The target is a bacterial surface protein from Leyella stercorea, a PARCEL repeat-containing domain protein. Its binding site is made of loops, where aromatic and aliphatic side chains lie alongside charged groups and accessible backbone.

Target sequence: MFFQCYSLTSLDVSNFDTRNVTDMWGMFFNCNILTSLDLSNFDTQNVTDMRYMFTSCVNLATIYASDKFVTTACSEDGKMFSDCKKLVGAVPYDPNRIGKEMANYTTGYFTYKAASGIDAVSTTDNIAAEYYDVNGRRLNAPQKGINIVKRGNITTKVLVK

Starting binder sequence: NVLEEYQKFRKELRKEYDARIAELRASNGGKGFDEDEEEAIDMEFASKANKFLMKLLEEKKNQ

In silico complex, binder last:
Amino acid sequence: MFFQCYSLTSLDVSNFDTRNVTDMWGMFFNCNILTSLDLSNFDTQNVTDMRYMFTSCVNLATIYASDKFVTTACSEDGKMFSDCKKLVGAVPYDPNRIGKEMANYTTGYFTYKAASGIDAVSTTDNIAAEYYDVNGRRLNAPQKGINIVKRGNITTKVLVK
Amino acid sequence: NVLEEYQKFRKELRKEYDARIAELRASNGGKGFDEDEEEAIDMEFASKANKFLMKLLEEKKNQ
């Protein structure tokens, strides 16, 4: 069936300091048991290769990332999200859109979570934020845990601690 | 340090992968590469890199 990922039903990579990492090719390749992956502490400013990074994560529904997850240095992204059938962020998974353009929480497959030491906060802007729980119930104010935040046509998942 | 050991392993493995692709492209007369054969090599690299990371994480979990 599947390889070494069976013994790792949960991954803790929160202590990885990735600031000097240049290559993340296949880093989570075939992690087929995972349902969520928290990359909120990943700083990818120097990463040039993300090929196969999430390939065949067939049960992965949520990838948390902060503003530090960027693709500005990334030139190699082949098959990055291939076969991520259950992955949902700002948009549902599309098997024809599997490259680095989807590695974000605003228009792609990631869900926002602030990096360590930075609390998720309600941000007031020109468009009023609407808060929902995971079941879609409207909230009067942000609650501890996962909130669905809608601003206009943009919907994001936000972890409030 | 798991990340440092992983990155060291990846760097050595990446050199092996690059050499195999260069030889593949050279053996085809420099005309390019067989897309299926290169994809198989890509998948082999991805699998080895992931297996090593998962081994390190499992070892940390058992400490």

The starting design is a 63-residue minibinder that lays two helices across the site. Helix 1 runs from target F16 and V21 toward D23, W25 and D49. Helix 2 returns from target K79 and Y52, past F29 and M27, to L11.

All structures here are computational predictions, and all outcomes come from assessing their interfaces rather than from experiment. Each trial mutates the baseline, the best binder so far.

## Trial 1: N50H

N50H ranks worse than the baseline. Binder N50, on helix 2, hydrogen bonds to the backbone of target M27 and F29 and rests against F29. Histidine can also hydrogen bond, but its larger ring holds the polar atoms in different places, which may spoil the fit. The mutant has no reliably predicted binding mode, and the starting design stays.

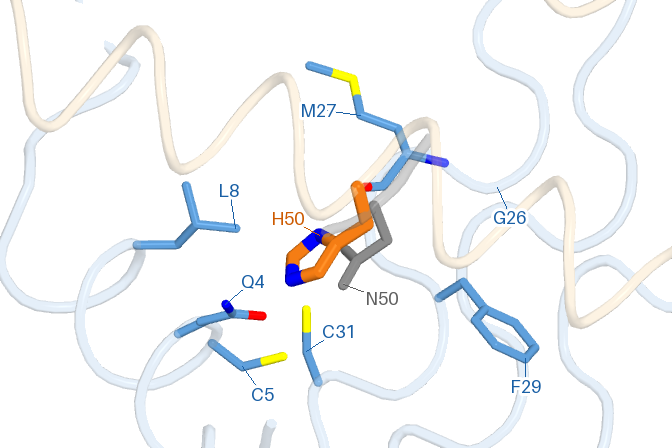
Close-up of N50H near target G26, M27 and F29, with the old side chain in gray, the new one in orange and target residues in blue. Each close-up shows one of several predicted models, with close polar atoms joined by dashes; the discussion ignores those that don't recur across predictions.

## Trial 2: Y6W, A46K, K51L

Together, Y6W, A46K and K51L are predicted to destabilize the complex greatly. In the baseline, binder Y6 meets target M27, A46 sits against F29 and Y52, and K51 touches Q4. A long, charged lysine could be hard to fit where alanine meets aromatic rings, but the mutant's placement is uncertain and no mutation is isolated.

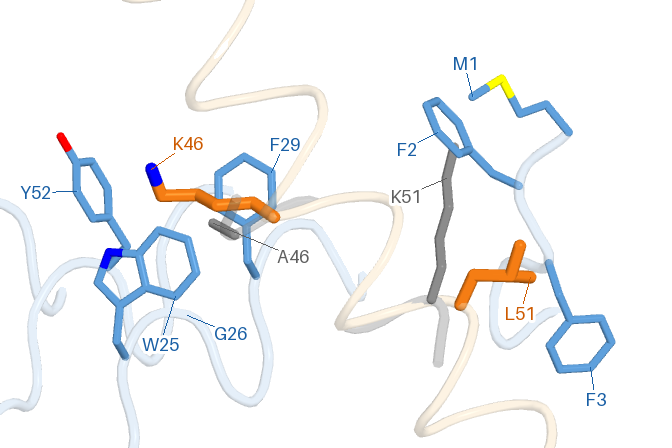
Close-up of A46K and K51L near target F3, W25, F29 and Y52.

## Trial 3: K61R

K61R leaves the ranking about the same. At the end of helix 2, lysine only grazes target S7, whereas arginine hydrogen bonds to its backbone. Elsewhere, binder Y17 loses target W25 and binder A46 loses target Y52. The new peripheral bond brings no net advantage, and K61 is retained.

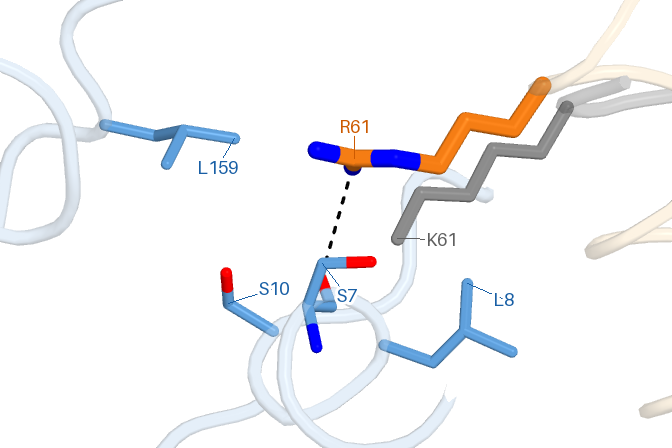
Close-up of K61R near target S7, L8 and S10.

## Trial 4: F45L, S47K, L53M

The variant with F45L, S47K and L53M ranks far worse. These helix 2 positions normally meet target W25, F29, and the F16/M27 patch, respectively. The mutations remove a ring, put a charge beside an aromatic residue and replace a branched side chain with a flexible one. Without a dependable model of the complex, their effects cannot be separated.

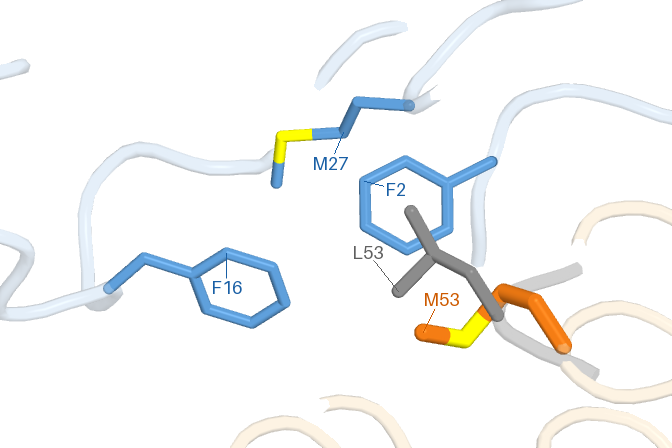
Close-up of L53M near target F2, F16 and M27.

## Trial 5: Y17R

With Y17R, the predicted stability of the complex is essentially unchanged. Arginine on helix 1 lies against target W25, as tyrosine does, but brings positive charge close to target R51. This contact apparently does not require an aromatic partner, although the nearby like charge may limit any benefit. The baseline keeps Y17.

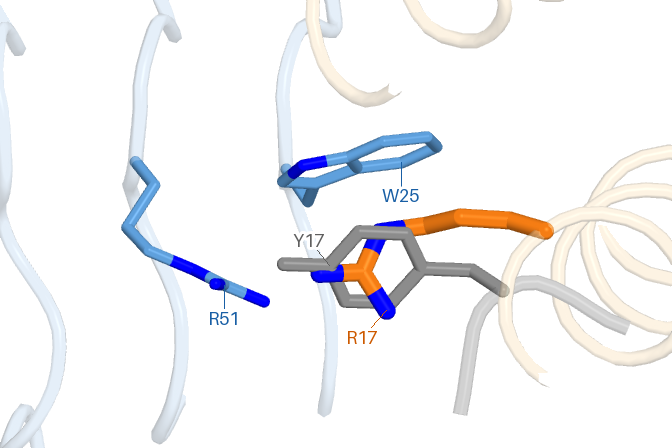
Close-up of Y17R beside target W25 and R51.

## Trial 6: E39W

E39W is predicted to destabilize the complex. Binder E39, early in helix 2, forms a salt bridge with target K79. Tryptophan is bulky and neutral, so it cannot replace that charge pairing. This is a plausible cause, though the mutant's binding mode is unresolved.

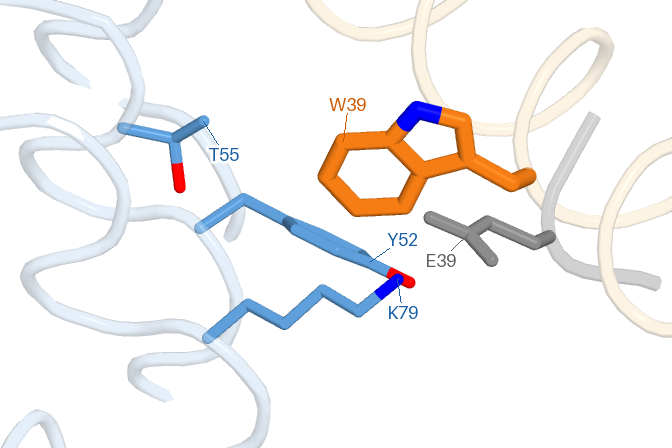
Close-up of E39W near target Y52, T55 and K79.

## Trial 7: L53K

L53K ranks far below the baseline. Binder L53 nestles against target F16 and M27, both nonpolar. Lysine would probably have to shed water from its charged tip with no acidic partner in return. No trustworthy complex is predicted, and this time a single mutation is responsible.

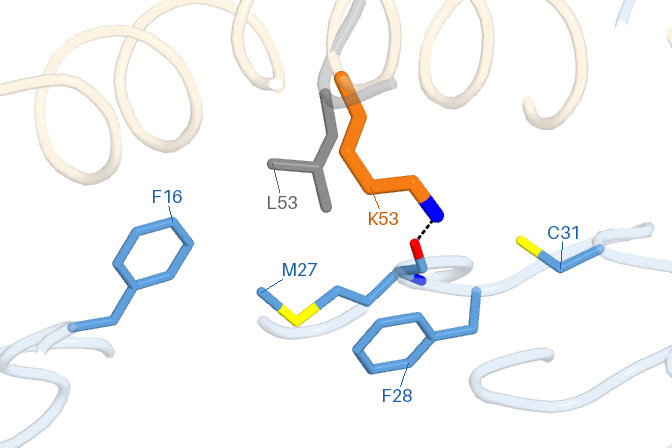
Close-up of L53K near target F16, M27, F28 and C31.

## Trial 8: K8A, K31G, G32N, D42E

Combining K8A, K31G, G32N and D42E gives a design that ranks better, and it becomes the baseline. Position 8 on helix 1 and loop positions 31 and 32 have no lasting target contact before or after.

Binder D42 already touches target W25 and Y52 and hydrogen bonds to Y52. Glutamate, one methylene longer, keeps these contacts and adds a salt bridge to target R51 and a backbone-mediated hydrogen bond with W25. Binder N50 also gains target F28, while Y17 loses target W25 and A46 loses target Y52. The longer acid is an appealing explanation, but its companions may contribute through the binder's fold.

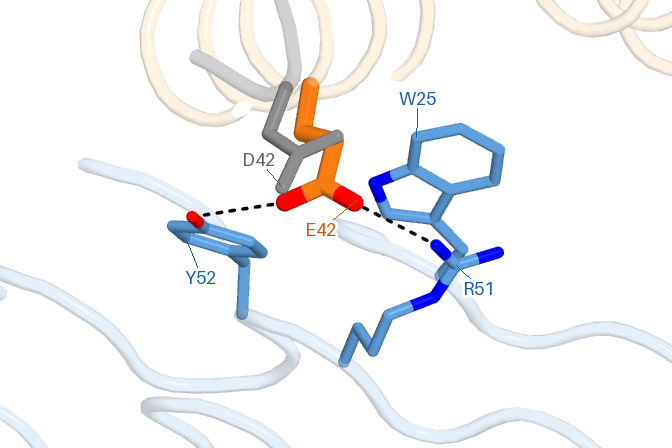
Close-up of D42E with target W25, R51 and Y52.

## Trial 9: Y6H, Q7K, M54G, L57F

Y6H, Q7K, M54G and L57F jointly rank far worse. On helix 1, Y6 and Q7 contact target M27 and V21. On helix 2, M54 covers target L11 and C31, and L57 meets L11, V13 and F16. Glycine removes a hydrophobic side chain and phenylalanine may crowd its neighbors, but the mutant cannot be placed well enough to test either idea.

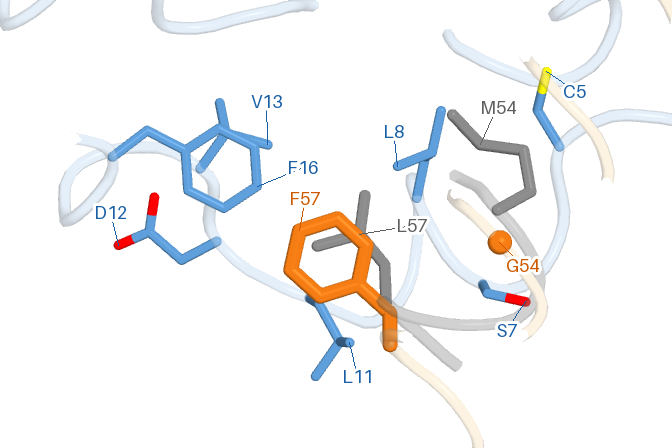
Close-up of L57F and M54G near target L8, L11, V13 and F16.

## Trial 10: R20Q

R20Q ranks worse, so R20 stays. Neither side chain makes a persistent target contact from this helix 1 position. Binder Y17 regains target W25, but E42 loses its backbone-mediated bond with W25 and L57 loses target L11. The effect seems indirect, perhaps a shift in how the helices sit.

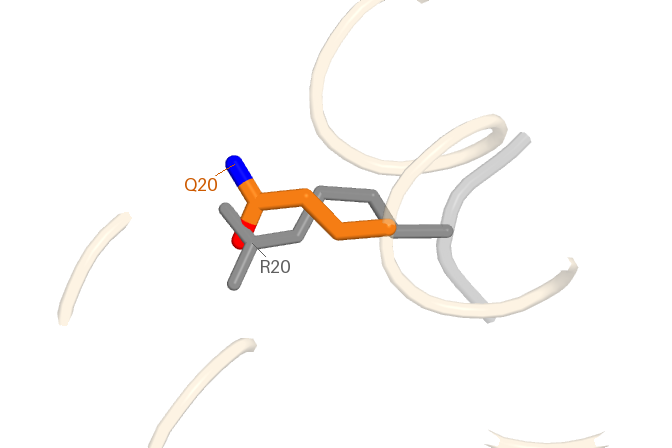
Close-up of R20Q, with no target residue near enough to be drawn.

## Trial 11: E39D, F45S, S47M

A large destabilization is predicted for E39D, F45S and S47M together. They shorten the acid paired with target K79, remove the ring against target W25 and enlarge the residue beside target F29. No credible binding mode emerges, so the result judges only the combination.

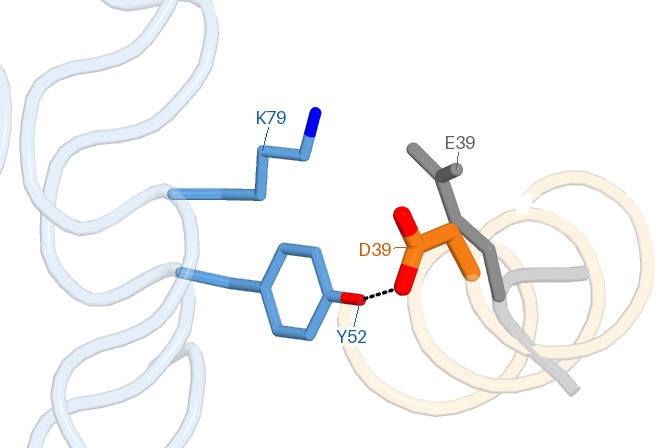
Close-up of E39D near target Y52 and K79.

## Trial 12: S47M

S47M alone is predicted to stabilize the complex and joins the baseline. Both serine and methionine touch target F29, but a flexible, nonpolar side chain probably covers the ring better than a small hydroxyl-bearing one. Methionine also favors helices. A mutation from a poorly ranked combination can therefore be useful by itself.

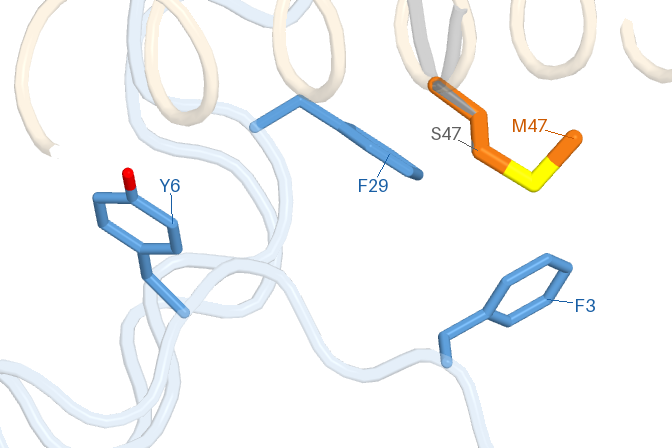
Close-up of S47M near target F3, Y6 and F29.

## Trial 13: R14P, F45N, L57F

The set R14P, F45N and L57F ranks much worse. Binder R14 forms salt bridges with target D23 and D49 and lies against W25. Proline forfeits that charge and tends to disrupt helices. F45N and L57F also alter nonpolar contacts with target W25 and with L11 and F16, respectively. The mutant's position is undetermined, leaving proline only a suspect.

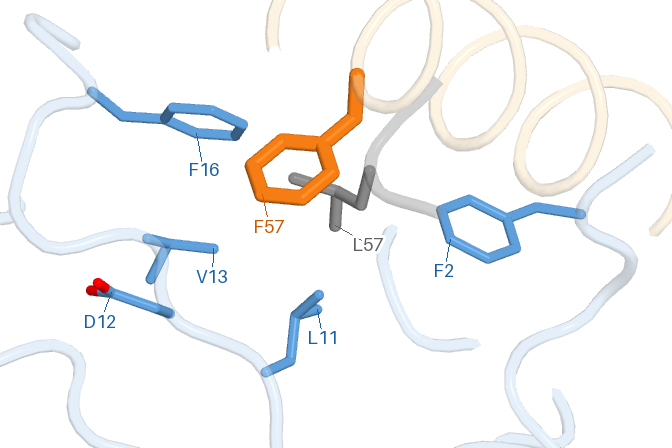
Close-up of L57F near target L11, V13 and F16.

## Trial 14: R14Y, E39M, E42I, M47E

R14Y, E39M, E42I and M47E are predicted to leave the complex far less stable. The first three remove the binder's charged partners for target D23 and D49, K79, and R51, respectively. The last puts an acid against target F29. Charge complementarity probably suffers, although there is no reliable structure to show which change matters most.

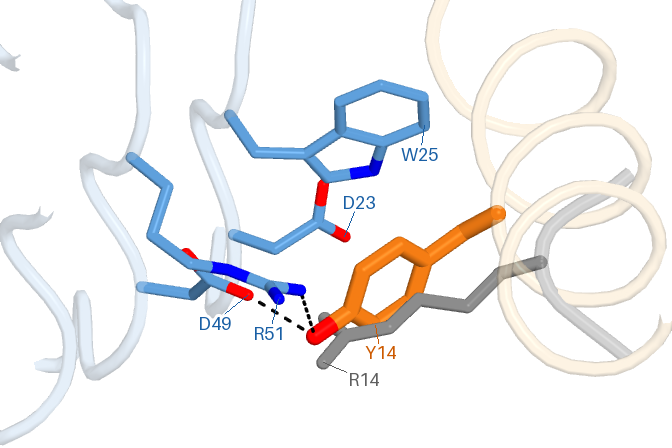
Close-up of R14Y near target D23, W25, D49 and R51.

## Trial 15: E39D, F45S, A49G

With E39D, F45S and A49G, the design ranks better, and all three enter the baseline. Binder D39 keeps the salt bridge to target K79 and exchanges nonpolar contact with Y52 for a backbone-mediated hydrogen bond. S45 still touches target W25, while G49 gives up alanine's marginal contact with it.

Elsewhere, binder Q7 gains a hydrogen bond to the target D23 backbone, Y17 regains target W25 and A46 regains target Y52. Binder R10 loses target M24 and its bond to the W25 backbone, and R14 loses close packing with target D23, though both arginines keep their salt bridges.

This sequence differs from the trial 11 variant only by A49G, so glycine makes the difference in this background. It may let helix 2 settle differently around target W25, but the contacts do not establish why.

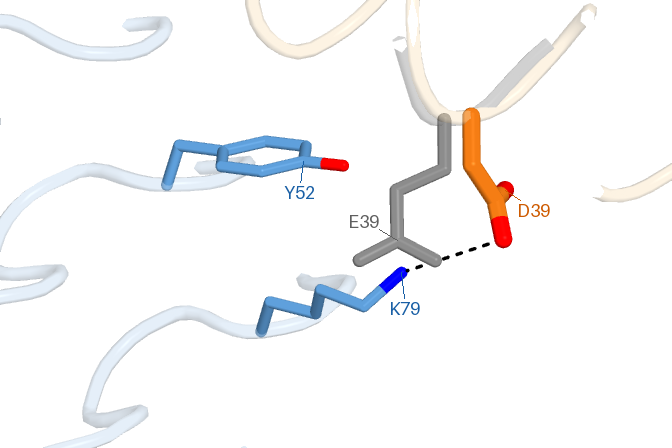
Close-up of E39D beside target Y52 and K79.

## Trial 16: L3F, Y17D, S45T, L53W

Introducing L3F, Y17D, S45T and L53W makes the ranking far worse. Binder L3 fits against target F16, D17, T18 and V21, and L53 against F16 and M27, so larger rings may overfill this region. Y17D and S45T change side chains bordering target W25. The prediction is too uncertain to confirm any clash.

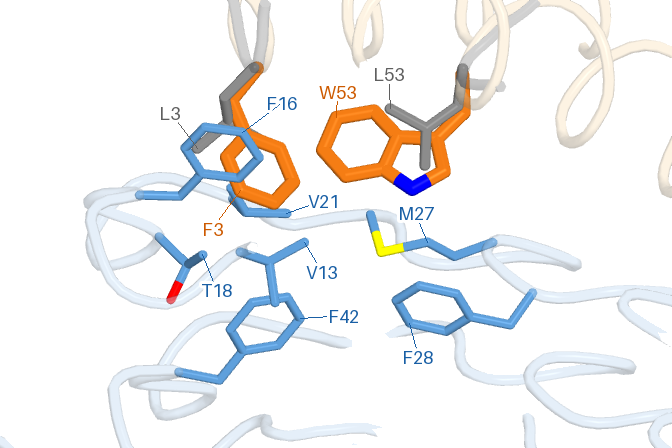
Close-up of L3F and L53W near target F16, T18, V21 and M27.

## Trial 17: M47F, N50T, K61M

M47F, N50T and K61M together rank worse and are not kept. Binder F47 retains target F29 and adds F2. T50 trades asparagine's bond to the target M27 backbone for bonds to the G26 and F29 backbone, and also touches F28. M61 makes firmer contact with target L8.

Binder E42 gains a hydrogen bond to target Y52 and L57 gains target L11, while D39 loses its backbone-mediated bond with Y52. These contacts do not explain the decline: a busier interface need not rank better.

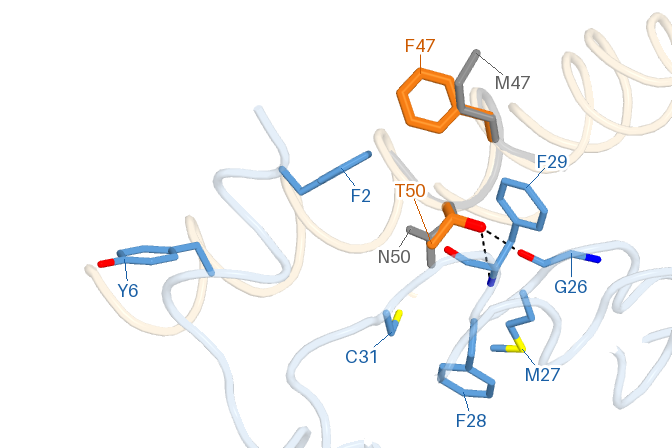
Close-up of N50T and M47F near target F2, G26, M27, F28 and F29.

## Trial 18: N28D

N28D makes no appreciable difference to the ranking. At the end of helix 1, neither residue holds a target contact, so the added charge presumably faces solvent. N28 remains.

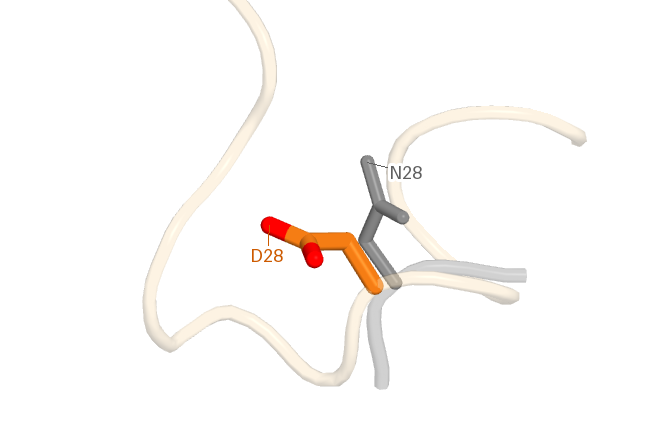
Close-up of N28D, with no target residue within drawing range.

## Trial 19: Q7K, R10V, E42A, L57F

Q7K, R10V, E42A and L57F are predicted to destabilize the complex severely. Binder Q7 and R10 engage target D23 through its backbone and its charge, E42 pairs with target R51, and L57 meets target F16. Valine and alanine cannot form the salt bridges, a likely cost, but the mutant has no dependable placement. L57F recurs in poorly ranked sets without ever being tested alone.

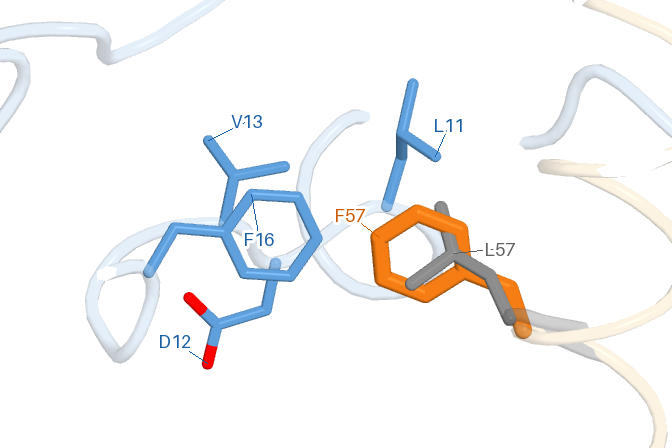
Close-up of L57F near target L11, V13 and F16.

## What the predictions favor

The best design is that of trial 15, carrying K8A, K31G, G32N, E39D, D42E, F45S, S47M and A49G. It ranks far better than the start, and its interface is predicted with confidence.

Final binder sequence: NVLEEYQAFRKELRKEYDARIAELRASNGGGNFDEDEEDAIEMESAMKGNKFLMKLLEEKKNQ

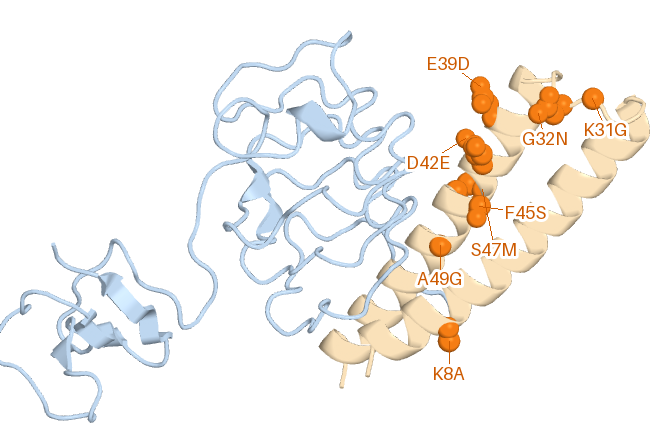
The final complex, with the target in pale blue, the binder in pale orange and side chains that differ from the start as orange spheres.

The predictions favor moderately sized nonpolar side chains over the target's hydrophobic loops. Binder L3, L53 and L57 gather around target F16, Y6 and L53 meet M27, and M54 covers F3, L11 and C31. Against target F29 lie binder M43, A46, M47 and N50, with methionine preferred to serine at 47 and asparagine to histidine at 50, where it bonds to target backbone.

Around target W25, the favored design matches charges: binder R10 and R14 face target D23, R14 also reaches D49, E42 pairs with R51, and an acid at 39 pairs with K79. The shorter D39 and small S45 are favored only in company with G49.

The clearest changes to avoid, judged singly, are lysine at binder position 53, tryptophan at 39, histidine at 50 and glutamine at 20. Stripping salt bridges or adding rings around target F16 also looks unfavorable, although that evidence comes mostly from combined mutations.